Swaps in a nanobody against FabZ

The target was the 3-hydroxyacyl-[acyl-carrier-protein] dehydratase FabZ from Cereibacter sphaeroides.

Target sequence: MTEAAEATFSADIQLIQRIIPHRYPFLLVDRVRDIVPNKSAVGIKCVTMNEPQFTGHFPGLPIFPGVQIIEAMAQTSAVLVGVSMDLADKGAKVYFMGIDGAKFRRKVVPGDVLEMTVTVKRGGGKVWKFEGRASVDGELAAEAEFSAMLDLPKG

Starting nanobody, numbered sequentially along the chain: EVQLVESGGGLVQPGGSLRLSCAASGFDSSIIYAGWFRQAPGQEREFVALILLLLNLTDYEDSAKGRFTISRDNAKNTVYLQMNSLKPEDTGVYFCAAGRRLSLNPRGMQYWGQGTQVTVSS

Predicted structure:
């Protein structure tokens, strides 16, 4: 209350597209809420049947790929970094450098809403480390730690 | 040289409106936000509102929400605070501030203007 006040922000899809370069079919975050700069954010992904990966994953049995949950958390983290560093319209890119401790705890299917909490473990430069936890209706679906390089275009 | 110059303060009755301006010069790309703080007599400066300069994201202290709007005119390099429904509790010196790292703590601010007086009284 008295000394823990921190700025908080949200990003809708229009703002997300100004911050990260990802587009259909590989833009995997619909909005980001509770953005606390340099600390944490919550990404939201609405999983729907009309997504192209379900034609192959799997025919007759649509399951959101576990690796795409990790990618969605990385995209959420990229939005967090972009807000933290006030990056707009620069085409910043996030490249995985490592993924550790990935665990998948339940299937994610069309109709689910993924809530992806990402927390900064180390940051402030080109290389950032995060802890990510993705939930559906409060039930943990995936977790991982990951590091990524933030590739900024020349100013 | 980074410089911030406030204007638009004055005496206003409760319920009235004022628009504060902060003319900024000398900003480089490492300055990422600007904001407003206010200081009542005998009090420390307190956060009012901020805006990220490129993303235009904003945040407000609780009592300002719904009454104050921070905005920016990139062409004029000016940050505004539109203050509506003013209350006597809003009285104070309003300072424009800017920084390189987001903070609501006045001790974390790197650049300050000289302040402009806002007085809300009957």
């Amino acid at each position: 209350m008295t000394e823990a006040a921190e700025a908080t922000f949200s990003a809708d899809i229009q703002l997300i597209q100004r911050i990260i370069p990802h587009r259909y079919p590989f833009l995997l975050v619909d909005r980001v809420r509770d953005i606390v700069p340099n600390k944490s954010a919550v990404g939201i992904k609405c999983v729907t049947m009309n997504e192209p990966q379900f034609t192959g994953h799997f025919p007759g049995l649509p399951i959101f790929p576990g690796v795409q949950i990790i990618e969605a958390m990385a995209q959420t983290s990229a939005v967090l970094v972009g807000v933290s560093m006030d990056l707009a319209d620069k085409g910043a890119k996030v490249y995985f450098m490592g993924i550790d401790g990935a665990k998948f705890r339940r299937k994610v299917v069309p109709g689910d809403v993924l809530e992806m909490t990402v927390t900064v473990k180390r940051g402030g430069g080109k290389v950032w480390k995060f802890e990510g936890r993705a939930s559906v209706d409060g039930e943990l679906a995936a977790e991982a730690e990951f590091s990524a390089m933030l590739d900024l275009p020349k100013g | 040289e980074v410089q911030l110059v406030e204007s638009g303060g004055g005496l206003v009755q409760p319920g009235g409106s004022l628009r504060l301006s902060c003319a900024a010069s000398g900003f480089d790309s490492s300055i990422i936000y600007a904001g407003w703080f206010r200081q009542a007599p005998g009090q420390e400066r307190e956060f009012v509102a901020l805006i990220l300069l490129l993303l235009n994201l904003t945040d407000y202290e609780d009592s300002a929400k719904g009454r104050f709007t921070i905005s920016r005119d990139n062409a004029k390099n000016t940050v505004y605070l539109q203050m509506n429904s003013l209350k006597p509790e809003d009285t104070g010196v309003y300072f424009c501030a800017a920084g390189r790292r987001l903070s609501l703590n006045p001790r974390g601010m790197q650049y300050w203007g000289q302040g402009t007086q806002v007085t809300v009284s009957s």

All structures were generated by a model, and all effects on binding were predicted from them rather than measured.

Following L52N in CDR2, the nanobody was predicted to bind far less tightly than the starting design, the first incumbent. L52 had rested against target F9, whereas the asparagine variant could not be placed reliably. A polar amide was probably a poor substitute for leucine beside an aromatic ring.

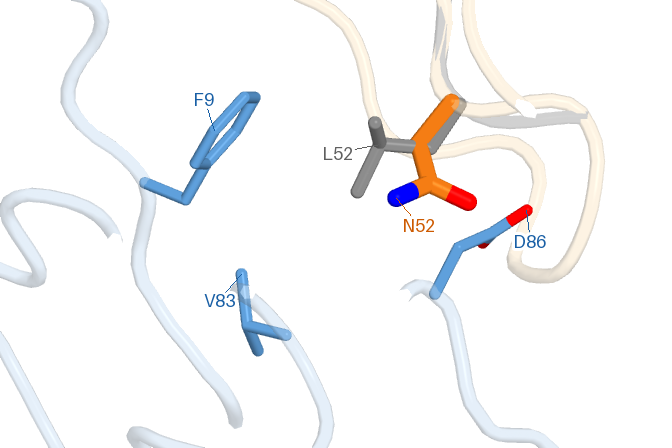
L52N laid onto the earlier pose, with the old side chain gray, the new one orange, and target F9, V83 and D86 blue. Dashes in these pictures mark polar contacts in a single prediction; the discussion ignores those that don't recur across predictions.

The complex bearing L57F in CDR2 was likely far looser than the incumbent's. L57 had nestled among target F9, L15 and V83, and no dependable binding mode emerged with phenylalanine. The swap kept the position hydrophobic, so the ring's size or shape may have been the difficulty.

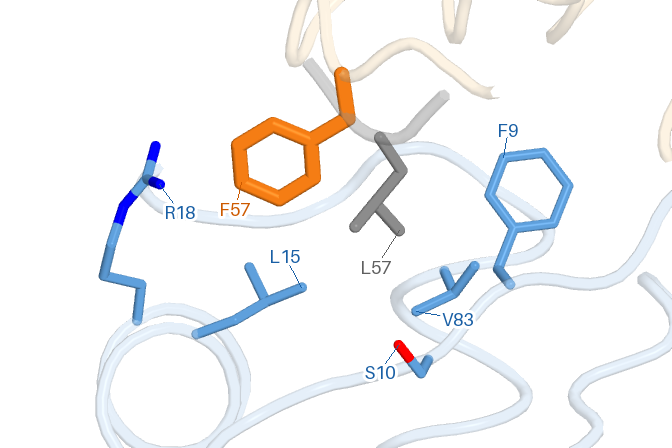
L57F with target F9, S10, L15, R18 and V83.

When I32L was applied in CDR1, predicted binding fell sharply. I32 had leaned on target D86, but the variant's placement was uncertain. Leucine differs from isoleucine only in branching, and the old contact did not explain so large a loss.

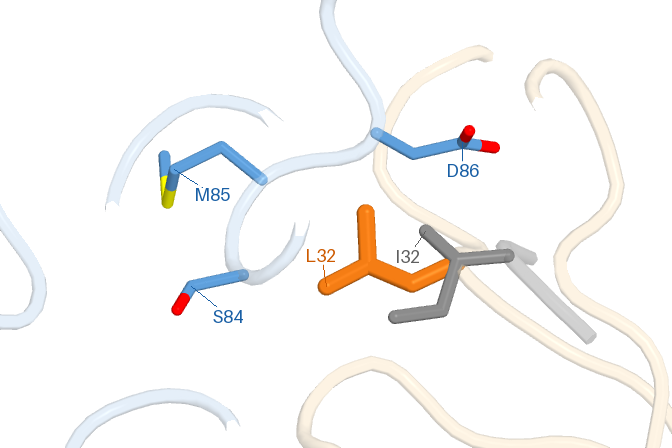
I32L beside target S84, M85 and D86.

Following L54H in CDR2 and L104Y in CDR3, the nanobody was expected to bind much more weakly. L54 had touched target D86 and K90, with a backbone hydrogen bond to D86, while L104 had lain along target A5, E6 and A7. The variant gave no convincing complex, and neither new ring could be blamed separately.

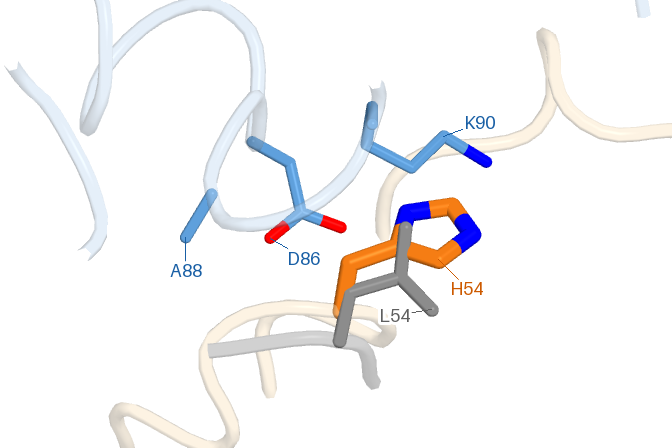
L54H near target D86, A88 and K90.

With T58F in CDR2, the complex was likely much looser than the incumbent's. T58 had only grazed target T8 and F9, yet the model could not settle on a position for the variant. The large ring may have disturbed the neighboring binder residues L57 and D59, the latter hydrogen-bonded to the backbone of target T8.

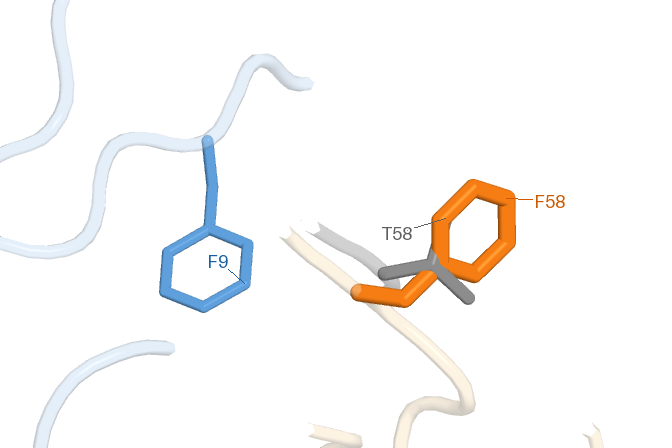
T58F beside target F9.

Applying L57V in CDR2 sent predicted binding steeply down. No reliable arrangement replaced the one that had held leucine against target F9, L15 and V83. Valine was perhaps too short to span that patch, and together with L57F this suggested that shape mattered as well as hydrophobicity.

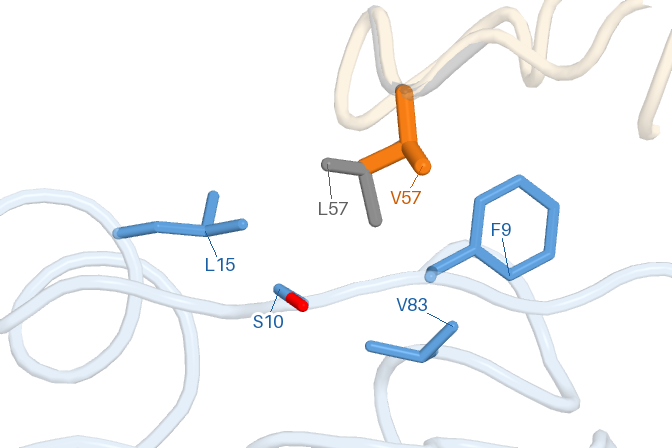
L57V laid onto the earlier pose, with target F9, S10, L15 and V83.

Following L104K in CDR3, the nanobody was predicted to bind more tightly, and this variant became the incumbent. Lysine lay along target A5, E6 and A7, just as leucine had. Its long carbon chain could preserve those contacts while its positive charge may have suited the acidic E6, although no salt bridge was seen.

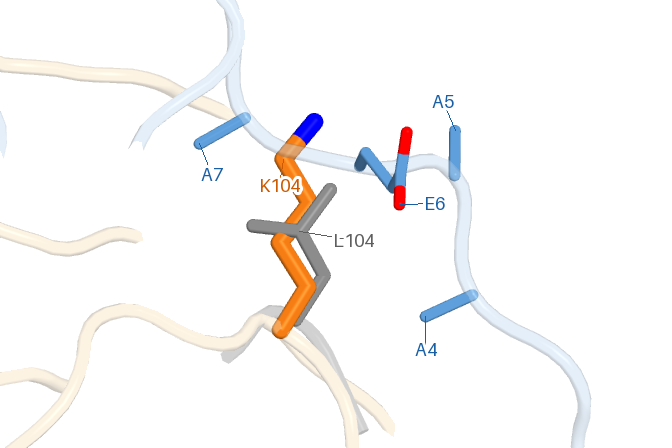
L104K alongside target A4, A5, E6 and A7.

The complex bearing L54R in CDR2 and G108K in CDR3 was likely tighter than the incumbent's, and both swaps were carried forward. R54 kept leucine's contact and backbone hydrogen bond with target D86, lost the contact with K90, and added a backbone hydrogen bond to target R18. Binder position 108 made no persistent contact before or after. The visible changes were at 54, but the gain could not be assigned to either swap alone.

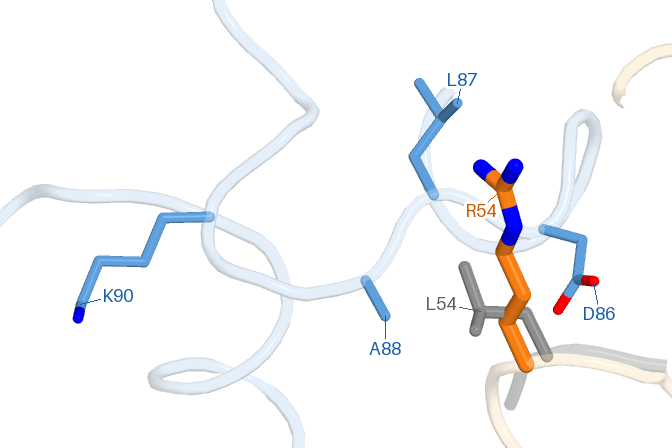
L54R with target D86, L87, A88 and K90.

When L55R was introduced in CDR2, computed binding dropped heavily. L55 had sat against target I19, V83, D86 and A88, with a backbone hydrogen bond to D86. The arginine variant had no trustworthy placement, plausibly because burying a charge in this largely nonpolar patch cost more than the nearby acid could repay.

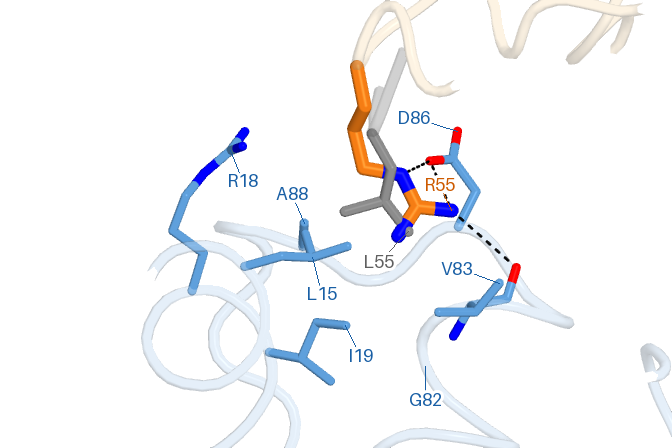
L55R among target L15, R18, I19, V83, D86 and A88.

Following R54N in CDR2, the nanobody was predicted to bind about as tightly as the incumbent, which was retained. Asparagine lost the backbone bond to target R18 but kept the one to D86 and made further hydrogen bonds with that residue. Binder L55 also reached target L87. These changes may have offset one another or mattered little.

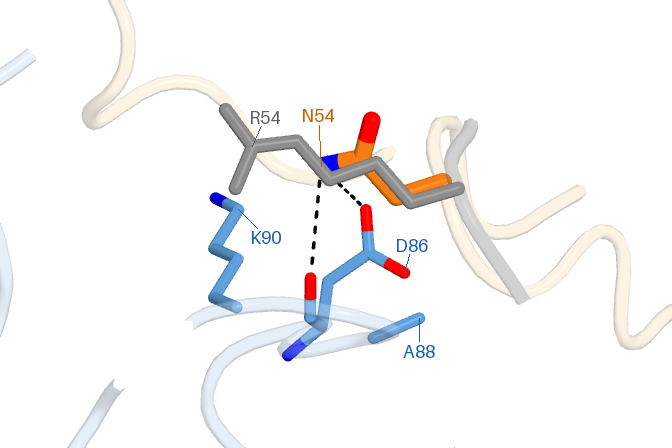
R54N near target D86, A88 and K90.

With L102I in CDR3, the complex was likely far tighter, and the variant became the incumbent. In the preceding incumbent, L102 had touched only target P37, whereas isoleucine reached F9, P37 and S84. Binder L52 also regained its contact with target F9. Branching closer to the backbone seemed to fit this surface better and may have improved the packing around the ring.

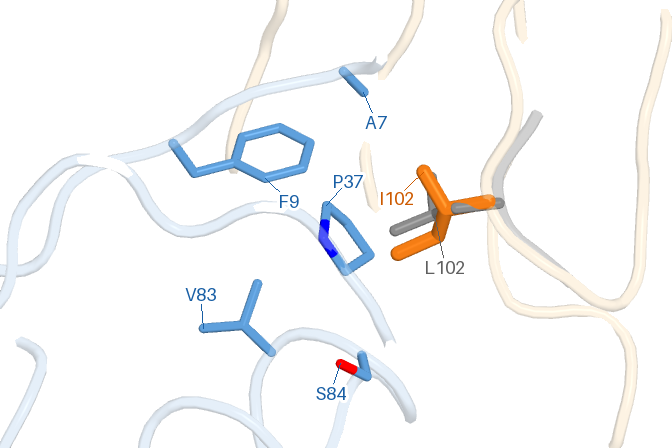
L102I with target A7, F9, P37, V83 and S84.

Applying I102H in CDR3 lowered predicted binding greatly. Histidine still met target F9, P37 and S84, but binder R101 lost its contact with target N38. The contacts explained little of the drop, though a flat, polar ring presumably suited these neighbors less well than a branched hydrocarbon.

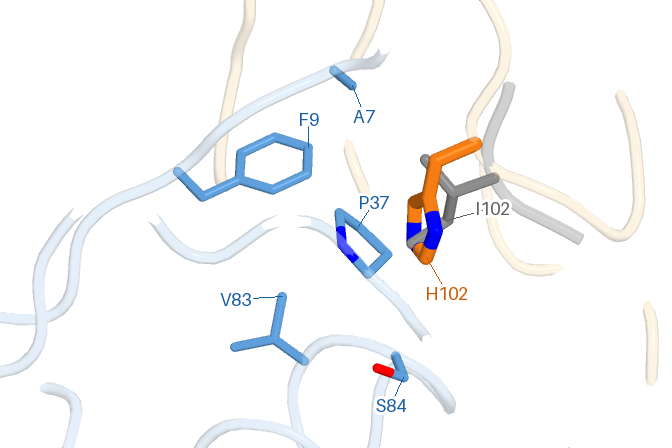
I102H with target A7, F9, P37, V83 and S84.

Following L50M and L55I, both in CDR2, the nanobody was expected to bind far less tightly. M50 kept target F9 and added A7. I55 retained target V83, D86 and A88 and gained L15, but gave up I19 and L87, while binder L53 lost its backbone hydrogen bond to D86. The loop may have shifted, though the two swaps' effects could not be separated.

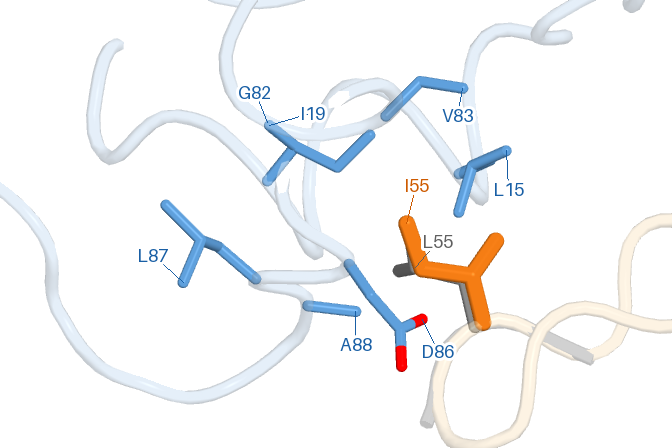
L55I among target L15, I19, V83, D86, L87 and A88.

The complex bearing L52W and L57Y in CDR2 was likely much looser than the incumbent's. W52 kept target F9, added V83 and D86, and hydrogen-bonded to the V83 backbone, while Y57 held L15 but lost F9 and V83. Elsewhere, binder L55 traded target V83 for L15, binder K104 gained F9, binder I102 lost S84, and binder D59 lost its bond to the T8 backbone. Together, the larger rings appeared to have crowded the interface into a poorer arrangement despite the new contacts.

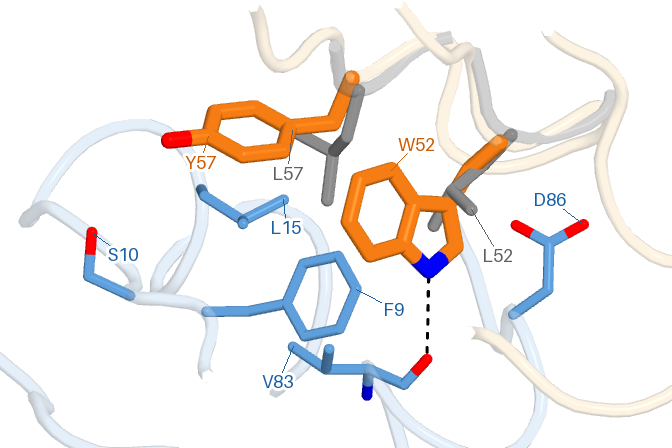
L52W and L57Y with target F9, S10, L15, V83 and D86, the old binder laid onto the new pose.

When L50Y was applied in CDR2, predicted binding went far down. Tyrosine preserved leucine's contact with target F9 and added A7, so the contacts did not account for the loss. Crowding or a partly buried hydroxyl was a possible cause.

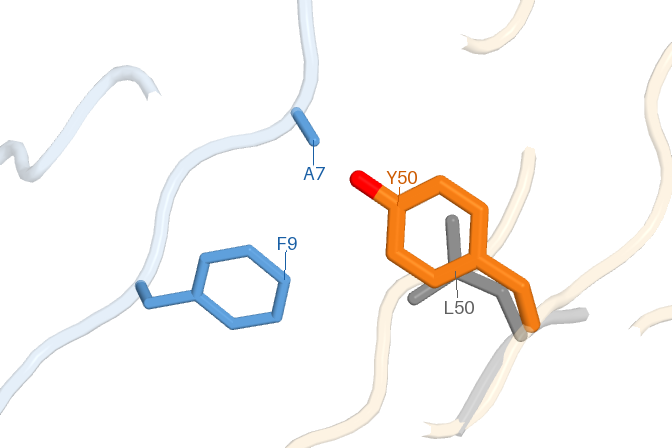
L50Y beside target A7 and F9.

Following L57Q in CDR2, the nanobody was predicted to bind much less tightly. Glutamine stayed against target F9 and hydrogen-bonded to the S10 backbone, but let go of L15 and V83. Binder L53 and R54 lost their backbone bonds to target D86, and binder I32 lost M85. New links from binder R54 to the target A88 backbone and from binder L55 to target L15 apparently could not compensate.

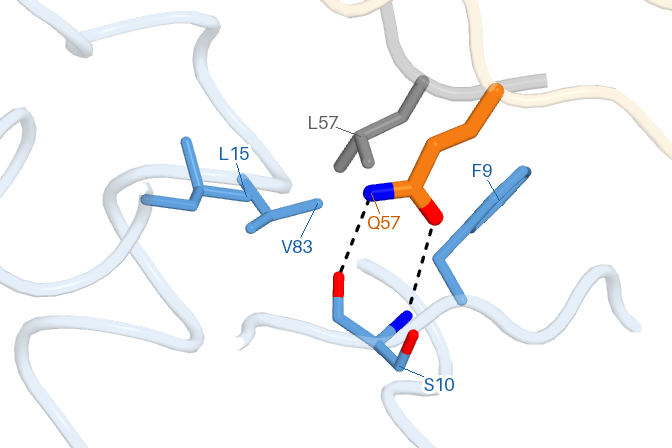
L57Q with target F9, S10, L15 and V83.

With L52N in CDR2, now made in the current incumbent, the complex was likely far looser. Leucine had again been resting on target F9, and again the asparagine variant could not be positioned with confidence. The swaps adopted since the start seemed not to have relieved the need for a nonpolar side chain here.

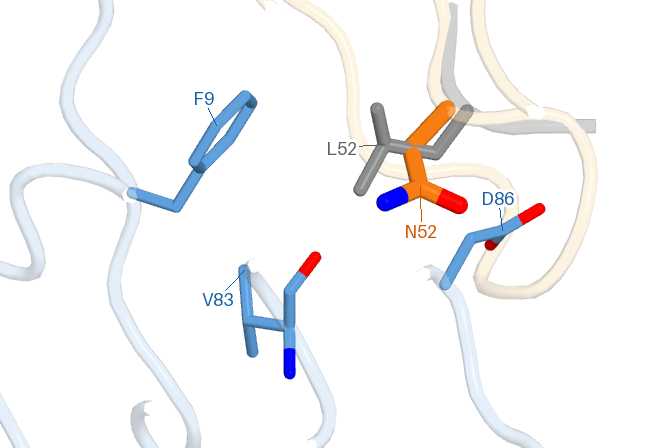
L52N laid onto the incumbent's pose, with target F9, V83 and D86.

Applying R54V in CDR2 left predicted binding about flat, and the incumbent stayed. Valine kept the contact and backbone hydrogen bond with target D86 but lost the bond to R18. As with R54N, this suggested that neither the positive charge nor the R18 bond was essential.

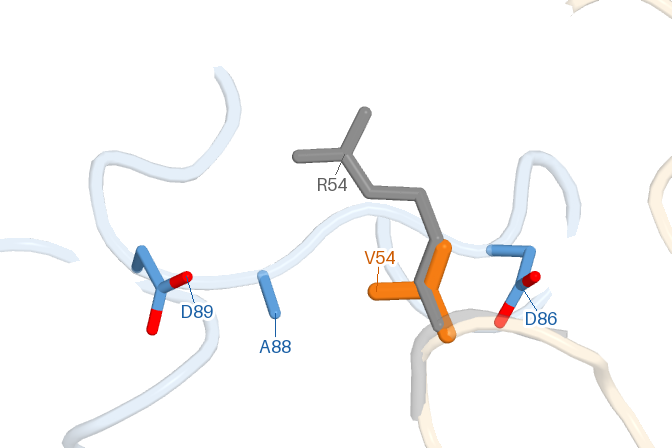
R54V near target D86, A88 and D89.

The best design overall carried L54R, L102I, L104K and G108K, and was predicted to bind far more tightly than the start, with a confidently modelled interface.

Final sequence: EVQLVESGGGLVQPGGSLRLSCAASGFDSSIIYAGWFRQAPGQEREFVALILLRLNLTDYEDSAKGRFTISRDNAKNTVYLQMNSLKPEDTGVYFCAAGRRISKNPRKMQYWGQGTQVTVSS

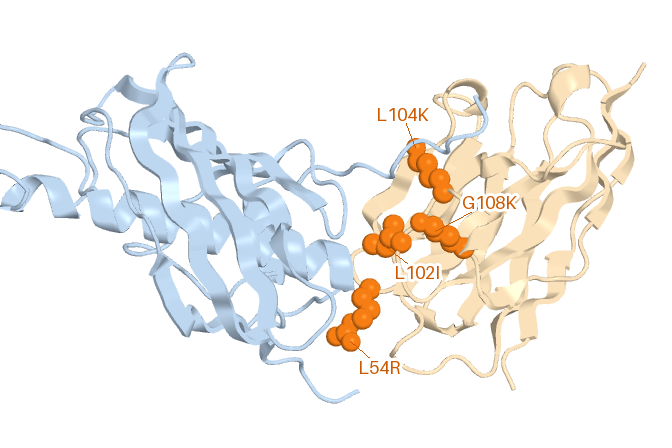
The final complex, with the target pale blue, the binder pale orange, and the side chains from L54R, L102I, L104K and G108K as orange spheres.

The predictions favored medium-sized aliphatic side chains around target F9: leucine at binder positions 50, 52 and 57, and isoleucine at 102, which also met target P37 and S84. Binder L55 and L57 covered the adjoining hydrophobic surface of target L15, I19 and V83. Target D86 anchored backbone hydrogen bonds from binder positions 53 to 55 and touched binder position 32, where isoleucine was preferred to leucine.

Charge was accommodated at binder position 104, where lysine was favored beside target E6, and at 54, where arginine, asparagine and valine fared about equally. The predictions argued against polar or charged side chains at binder positions 52, 55, 57 and 102, aromatic rings at 50, 57 and 58, and shortening 57 to valine. They favored preserving the close aliphatic fit and the backbone bonds to target D86 over adding contacts at their expense.